Mutations in a minibinder against a thioredoxin-dependent peroxiredoxin

The target was a thioredoxin-dependent peroxiredoxin, an enzyme that reduces peroxides using a reactive cysteine.

Target sequence: MVAEGKKAPSFTLPDKDGSKYRLASSEADYTVLFFYPKDNTPGCTIEAKEFSKDINKFKKLNVEVVGVSGGDVDSKVKFAKKHKLKTRLLADKDFKVSQKYGFYGKKSFMGKTFNGIKRSTVILDKNRKVIKVFDRVKPRGHSKEVLEFIRSLTSQ

The site comprised the loop and helix around Cys44, a strand pair exposing Phe109 and Met110, and basic loop residues including Arg119 and Lys138. The binder had 88 residues and presented a three-stranded sheet, with help from its first helix and a loop.

Starting binder: GFEKREEELAKDVKDFVKKKYGEDYEAEVIVMIERLKDGNLKVFVDIDTKDGDVVSFSLKSDDLKLKDAPALSEKNAEVLKEITKKYL

The predicted pose of the binder on its target:
């Protein structure tokens, strides 16, 4: 599982555009990986739309914003098209990357347990060092929270 | 639009959660209602618990069966379906 100050696991996952995203090949100064429970749910839609609204601000800072969730590439294509999302959206179909990062696990509600992605965000530098982990993320305002944190790293 | 219905449904779902967990239980409920191309409505509901676990479900006006709700018992799913159905 990921920890601040440690190198994050590398991975390759399919992107919504049919290409493969290779984390080890990223040239961005920072990579924002936001792990979200499920495509097309209200919270995940708000989160992804807010990151998309801020995408040019992230690009200006040489920051890559990448969404990760379960489901297949077709689900990512449909989700992005429906909501005009502008971030990369990666299909972690078997949850292996989410598990490696420590963001997949047991959830509970009203005495019933189930497994799923826990809404989380990690910020990596260009060497895949974990700069910040946001756990238990609430979707509203999260893109701005991440943007402000990155600006603080660049003395903005 | 659907903003008033979304707010009212979110309140009703939140009231149900408080009835089960107690008045002081903190949960955020987020609702989306959309009109599908065939004219039917689809409602999506997230219950974001105080522990950060998100429970989701959806309901369509032409197929009144809760979908995407693996976290819900049959009893709770039936109650939430009836609450949600009022806004279709």
């Amino acid at each position: 599982m990921v920890a601040e100050g440690k190198k994050a696991p590398s991975f390759t996952l399919p992107d919504k555009d049919g290409s493969k995203y290779r984390l080890a090949s990223s040239e961005a100064d920072y990579t924002v990986l936001f792990f979200y429970p499920k495509d097309n749910t209200p919270g995940c839609t708000i989160e992804a739309k807010e990151f998309s609204k801020d995408i040019n601000k992230f690009k200006k800072l040489n920051v890559e914003v990448v969404g990760v969730s379960g489901g297949d590439v077709d689900s990512k294509v449909k989700f992005a098209k429906k909501h005009k999302l502008k971030t990369r959206l990666l299909a972690d179909k078997d949850f292996k990357v989410s598990q490696k990062y420590g963001f997949y696990g047991k959830k509970s509600f009203m005495g019933k347990t189930f497994n799923g992605i826990k809404r989380s965000t990690v910020i990596l530098d260009k060497n895949r060092k974990v700069i910040k982990v946001f756990d238990r993320v609430k979707p509203r305002g999260h893109s701005k929270e991440v943007l402000e944190f990155i600006r603080s790293l660049t003395s903005q | 639009g659907f903003e008033k219905r979304e707010e009212e449904l979110a309140k009703d779902v939140k009231d149900f959660v408080k009835k089960k967990y107690g008045e002081d239980y903190e949960a955020e409920v987020i609702v989306m209602i959309e009109r599908l191309k065939d004219g039917n409505l689809k409602v999506f509901v997230d219950i974001d618990t105080k522990d950060g676990d998100v429970v989701s479900f959806s309901l369509k006006s032409d197929d009144l069966k809760l979908k995407d709700a693996p976290a819900l018992s049959e009893k709770n799913a039936e109650v939430l379906k009836e609450i949600t159905k009022k806004y279709l």

Every structure and outcome here came from prediction, and none was measured at the bench. Mutations refer to the binder, and each step was compared with the baseline, the best design up to that point.

1. D46E+D51E ranked better and became the baseline. On the binder's second strand, Asp46 had touched target Pro42 and hydrogen-bonded to the Gly43 backbone. Glu46, one methylene longer, kept both contacts and added a hydrogen bond to target Thr41 and a salt bridge with Arg119. Binder loop residue 51 only grazed target Arg136 before and after, so Glu46 was the likelier contributor, though this step did not separate the two.

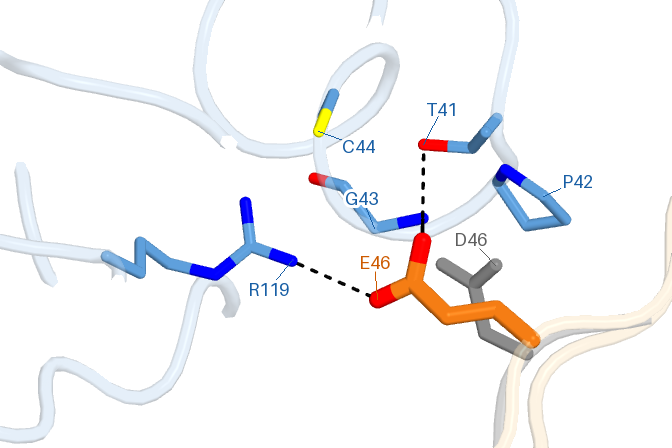
D46E beside target Thr41, Pro42, Gly43 and Arg119, with the old side chain gray, the new one orange and target residues blue. The close-ups each come from a single predicted structure, whose polar contacts are dashed; the discussion ignores those that don't recur across predictions.

2. V31W made predicted binding much weaker. Val31, on the binder's first strand, had hardly reached target Pro42, and the variant had no reliable docking position. The bulky indole may have disturbed the binder's own packing.

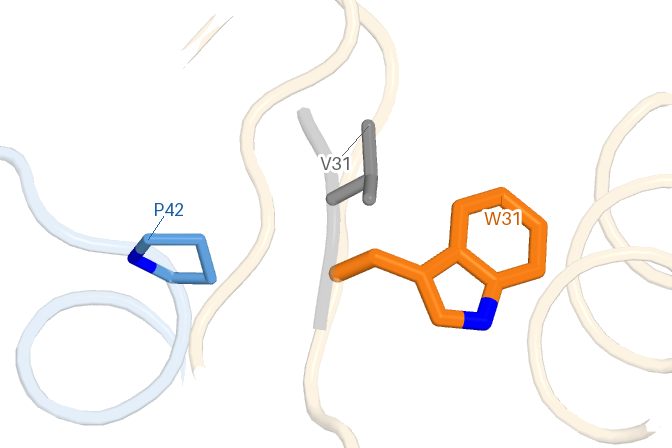
V31W near target Pro42.

3. E28L ranked far worse, and the model could not settle on a complex. Glu28, also on the first strand, had made no consistent target contact, so the contacts offered no explanation.

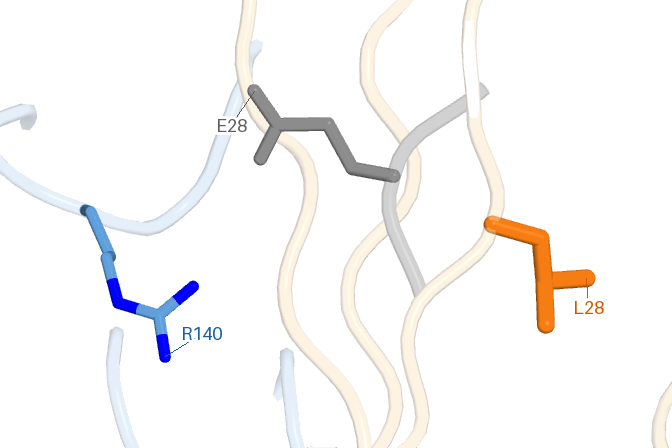
E28L near target Arg140, with the variant overlaid on the earlier pose.

4. F16Y+Y21P had a strongly negative predicted effect. Both residues, in the binder's first helix, had rested against target Met110, with Tyr21 also hydrogen-bonding to its backbone. No dependable pose remained. Proline removes the phenol and strains a helix, but the added hydroxyl at 16 could also have mattered.

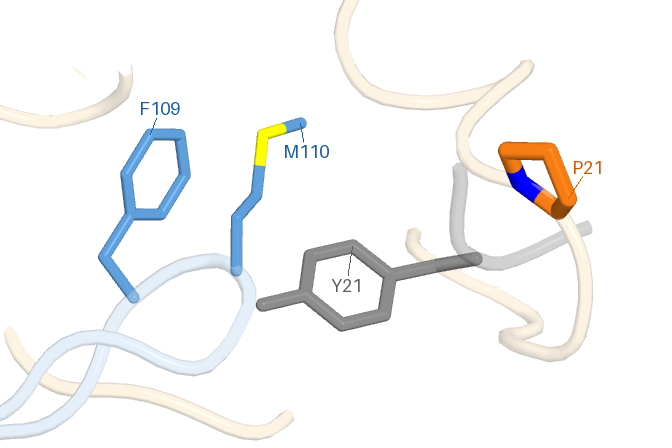
Y21P near target Phe109 and Met110, with the variant overlaid on the earlier pose.

5. With K20L+E34I, predicted binding was far weaker. Lys20 in the binder's first helix had lain against target Met110, and Glu34 on its first strand had paired with target Lys82. Isoleucine cannot make that salt bridge, but with the pose uncertain, neither mutation could be singled out.

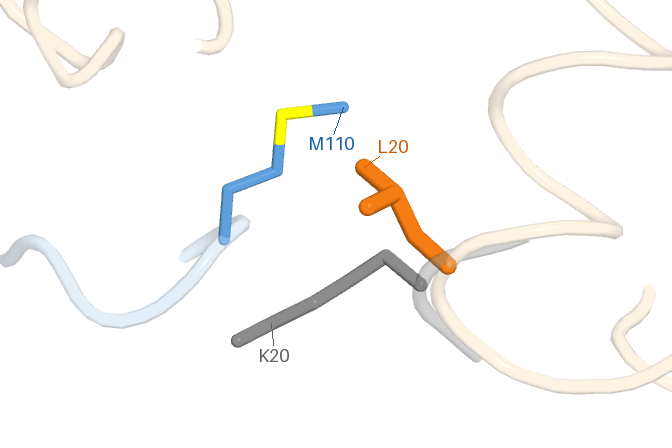
K20L beside target Met110.

6. P70D ranked much worse, with no well-defined binding mode. Binder Pro70 had made a backbone hydrogen bond to target Lys112. Aspartate has a backbone carbonyl too, so the cost may have come from losing the ring that stiffened this loop.

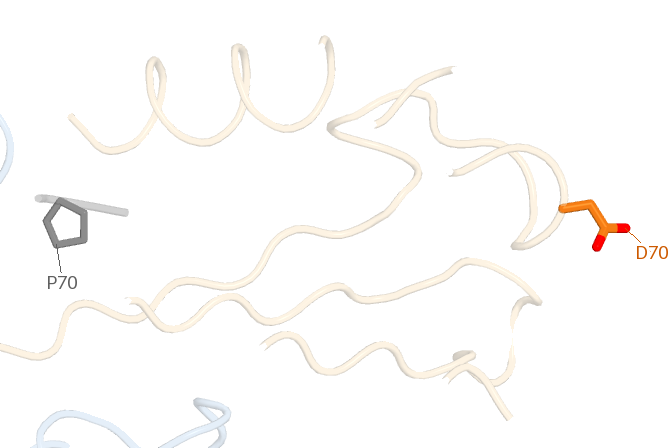
P70D, with the variant overlaid on the earlier pose and no target residue close enough to draw.

7. E28K+D68N ranked worse. Binder residue 28 made no steady contact with either charge. Loop residue Asp68 had formed a salt bridge with target Lys38, which neutral Asn68 scarcely reached, and binder Val17 and Leu72 each lost a contact. Both mutations made the binder more positive, probably a poor match for this lysine-rich surface.

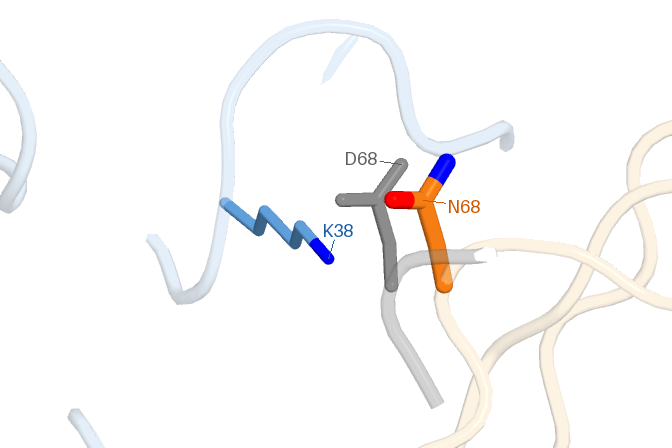
D68N beside target Lys38.

8. V54I weakened predicted binding sharply. Val54, on the binder's third strand, had sat against target Pro37 and made a backbone hydrogen bond to Lys107. One extra methylene left no trustworthy pose, suggesting little spare room.

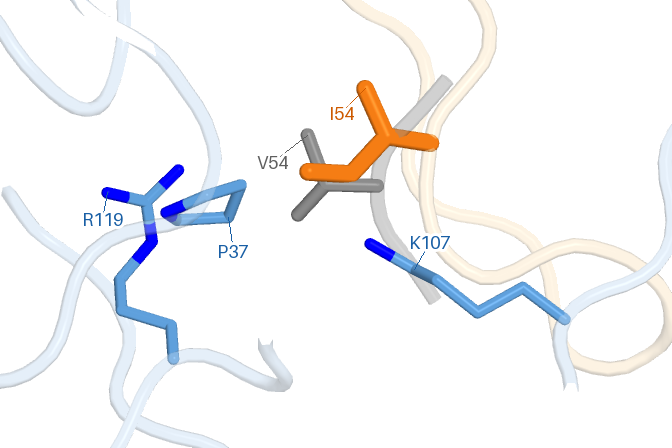
V54I among target Pro37, Lys107 and Arg119.

9. D48Q made predicted binding much stronger and was carried forward. Asp48, on the binder's second strand, had formed a salt bridge with target Lys138. Gln48 instead hydrogen-bonded to target Arg119 and the Val137 backbone, while binder Phe44 lost a contact with target Asn40. A longer amide, able to donate as well as accept hydrogen bonds, apparently suited this spot better than a short acid.

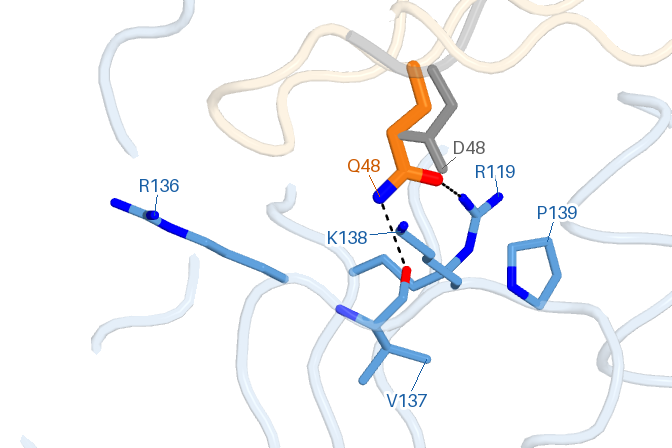
D48Q among target Arg119, Val137 and Lys138.

10. The predicted effect of I30L+I47F was strongly negative. On the binder's first strand, Ile30 had covered target Pro42 and Ile46, whereas Leu30 reached only the isoleucine. On the second strand, Phe47 still met target Phe109, as binder Tyr25 now did too. Both mutations removed β-branched residues, which favor strands, so sheet geometry may have suffered along with packing.

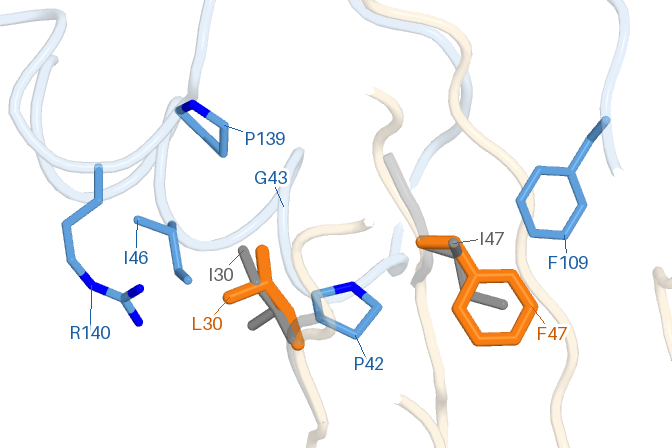
I30L+I47F with target Pro42, Ile46 and Phe109.

11. E46S+L72H ranked far worse and could not be placed with confidence. Serine lacked the length and charge that let binder Glu46 reach target Arg119. In the binder's loop, Leu72 had touched target Phe109 and made a backbone hydrogen bond to Lys112, and histidine put a polar ring at that hydrophobic contact. Either could have been responsible.

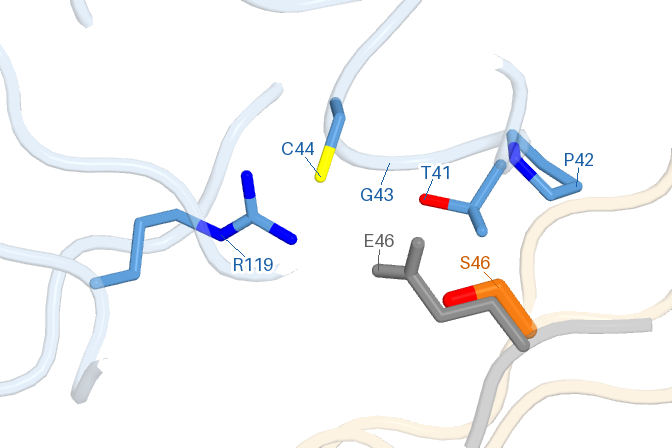
E46S beside target Thr41, Pro42, Gly43 and Arg119.

12. F44D+N76D strengthened predicted binding and became the baseline. Second-strand Asp44 still touched target Pro42, and residue 76, in the second helix, still only brushed target Met110. Binder Met32, Pro70 and Leu72 gained packing against target Ile46, Phe114 and Met110, respectively. The Gln48–Arg119 and Pro70–Lys112 hydrogen bonds were lost, as was binder Ala71's contact with Phe114. Added negative charge may have suited the basic site, though neither acid formed a salt bridge or was tested alone.

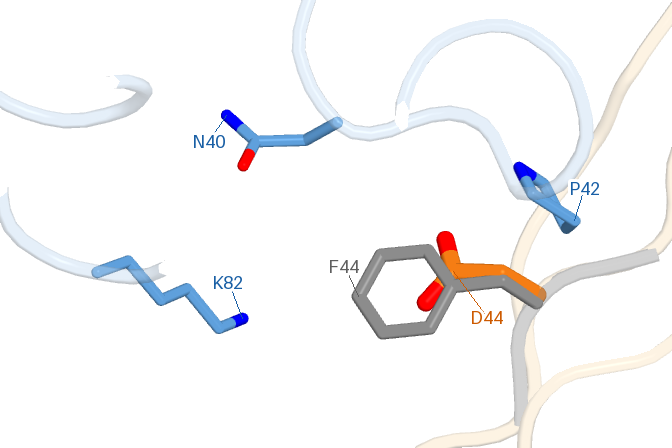
F44D near target Asn40, Pro42 and Lys82.

13. Y21A+E46D ranked worse. Binder Ala21 lost the tyrosine's packing and hydrogen bond at target Met110, and binder Val17 and Leu72 also let go of that methionine. Binder Asp46 stayed near target Thr41, Pro42 and Gly43 but lost the Thr41 hydrogen bond and Arg119 salt bridge. Small gains elsewhere evidently did not compensate.

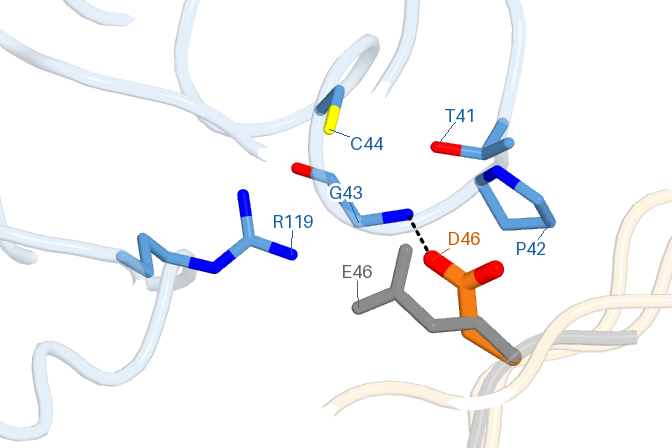
E46D beside target Thr41, Pro42, Gly43 and Arg119.

14. E46D alone made predicted binding much weaker. The shorter acid again lost its bonds to target Thr41 and Arg119, and a salt bridge that binder Glu28 had by now formed with target Lys138 also disappeared. This isolated the value of glutamate at 46, most likely its reach. The contacts did not explain why the drop exceeded that in step 13.

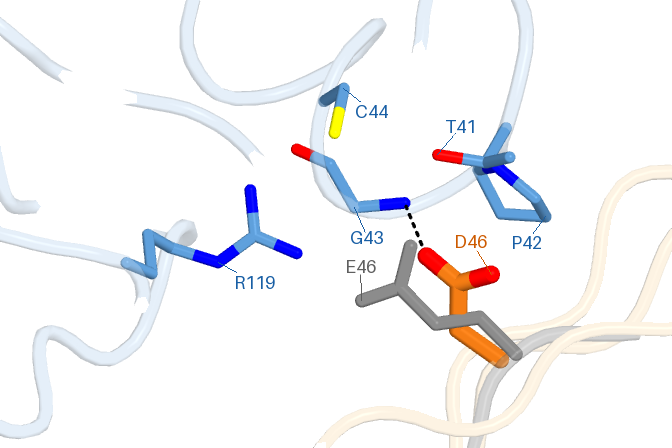
E46D with target Thr41, Pro42, Gly43 and Arg119.

15. V54I, on the newer baseline, ranked far worse. Binder Ile54 touched target Pro37 and Arg119 but lost valine's backbone hydrogen bond to Lys107, and packing around target Met110 and Phe114 shifted. The larger side chain plausibly pushed the strand off the target, consistent with step 8.

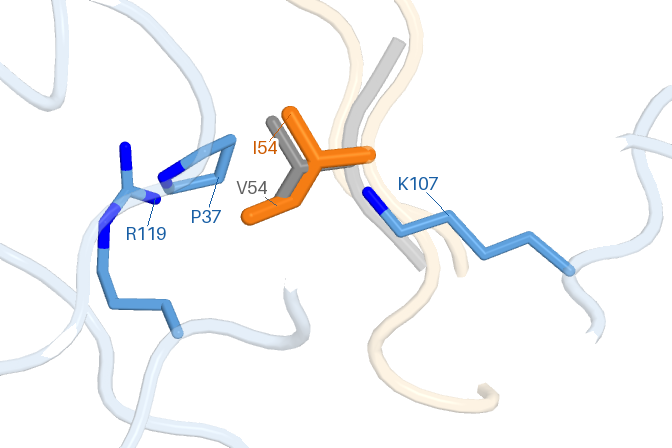
V54I with target Pro37, Lys107 and Arg119.

16. For E34Q+I47F, the predicted effect was strongly negative. Binder Gln34 reduced the salt bridge with target Lys82 to a hydrogen bond, and Phe47 had no steady target contact, while binder Tyr25 moved onto target Phe109. Binder Lys20 and Glu28 lost their contacts too. Phe47 had now appeared in two poorly ranked variants, though never alone.

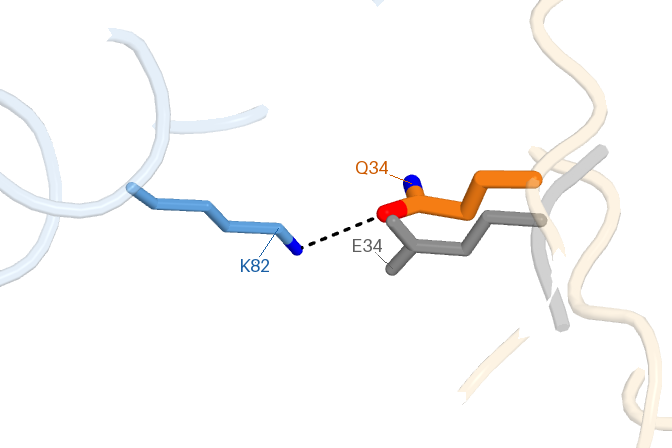
E34Q beside target Lys82.

17. Y21L+I47L gave far weaker predicted binding. The binder's leucines still touched target Met110 and Phe109, respectively, but Leu21 could not supply tyrosine's hydrogen bond. Binder Phe16 and Val17 lost their hold on this patch as Tyr25 came in, suggesting that the first helix had shifted.

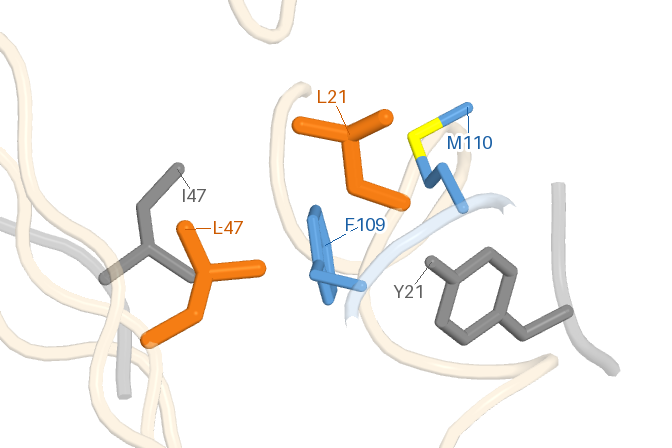
Y21L+I47L with target Phe109 and Met110, and the old binder overlaid on the new pose.

The best design was the one from step 12, carrying F44D+D46E+D48Q+D51E+N76D. It ranked far better than the start and had a confidently predicted interface.

Final binder: GFEKREEELAKDVKDFVKKKYGEDYEAEVIVMIERLKDGNLKVDVEIQTKEGDVVSFSLKSDDLKLKDAPALSEKDAEVLKEITKKYL

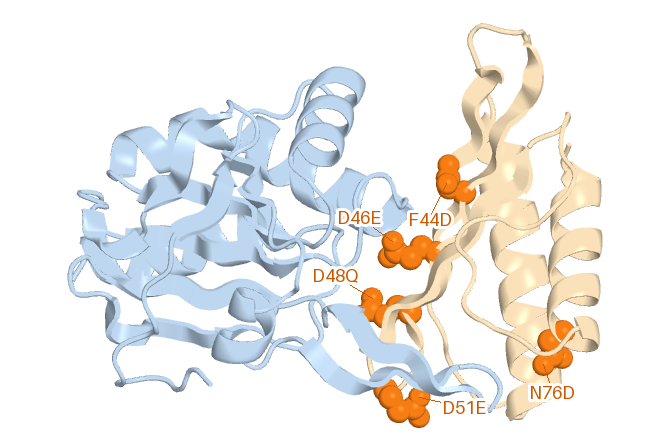
The final complex, with the target pale blue, the binder pale orange and side chains that differ from the start as orange spheres.

For this target, the predictions favored a binder that covered two hydrophobic patches and met the surrounding basic residues with well-placed acids. Binder Ile30 and Met32 covered target Pro42 and Ile46. Binder Phe16, Val17, Lys20, Tyr21, Ile47, Thr49, Val55 and Leu72 surrounded target Phe109 and Met110, with Tyr21 adding a hydrogen bond.

The clearest preferences on the binder were glutamate at 46, long enough to reach target Thr41 and Arg119; glutamine over aspartate at 48, bonding to the target's Val137 backbone; and valine over isoleucine at 54, against target Pro37. Binder acids at 28, 34 and 68 paired with target Lys138, Lys82 and Lys38, although the evidence for the last two came only from double mutants.

The predictions argued against shortening binder Glu46, enlarging Val31 or Val54, making Glu28 hydrophobic and putting aspartate in place of Pro70. Every variant that replaced Tyr21 or Ile47 also ranked worse, though always alongside another mutation, so even conservative swaps there deserve caution.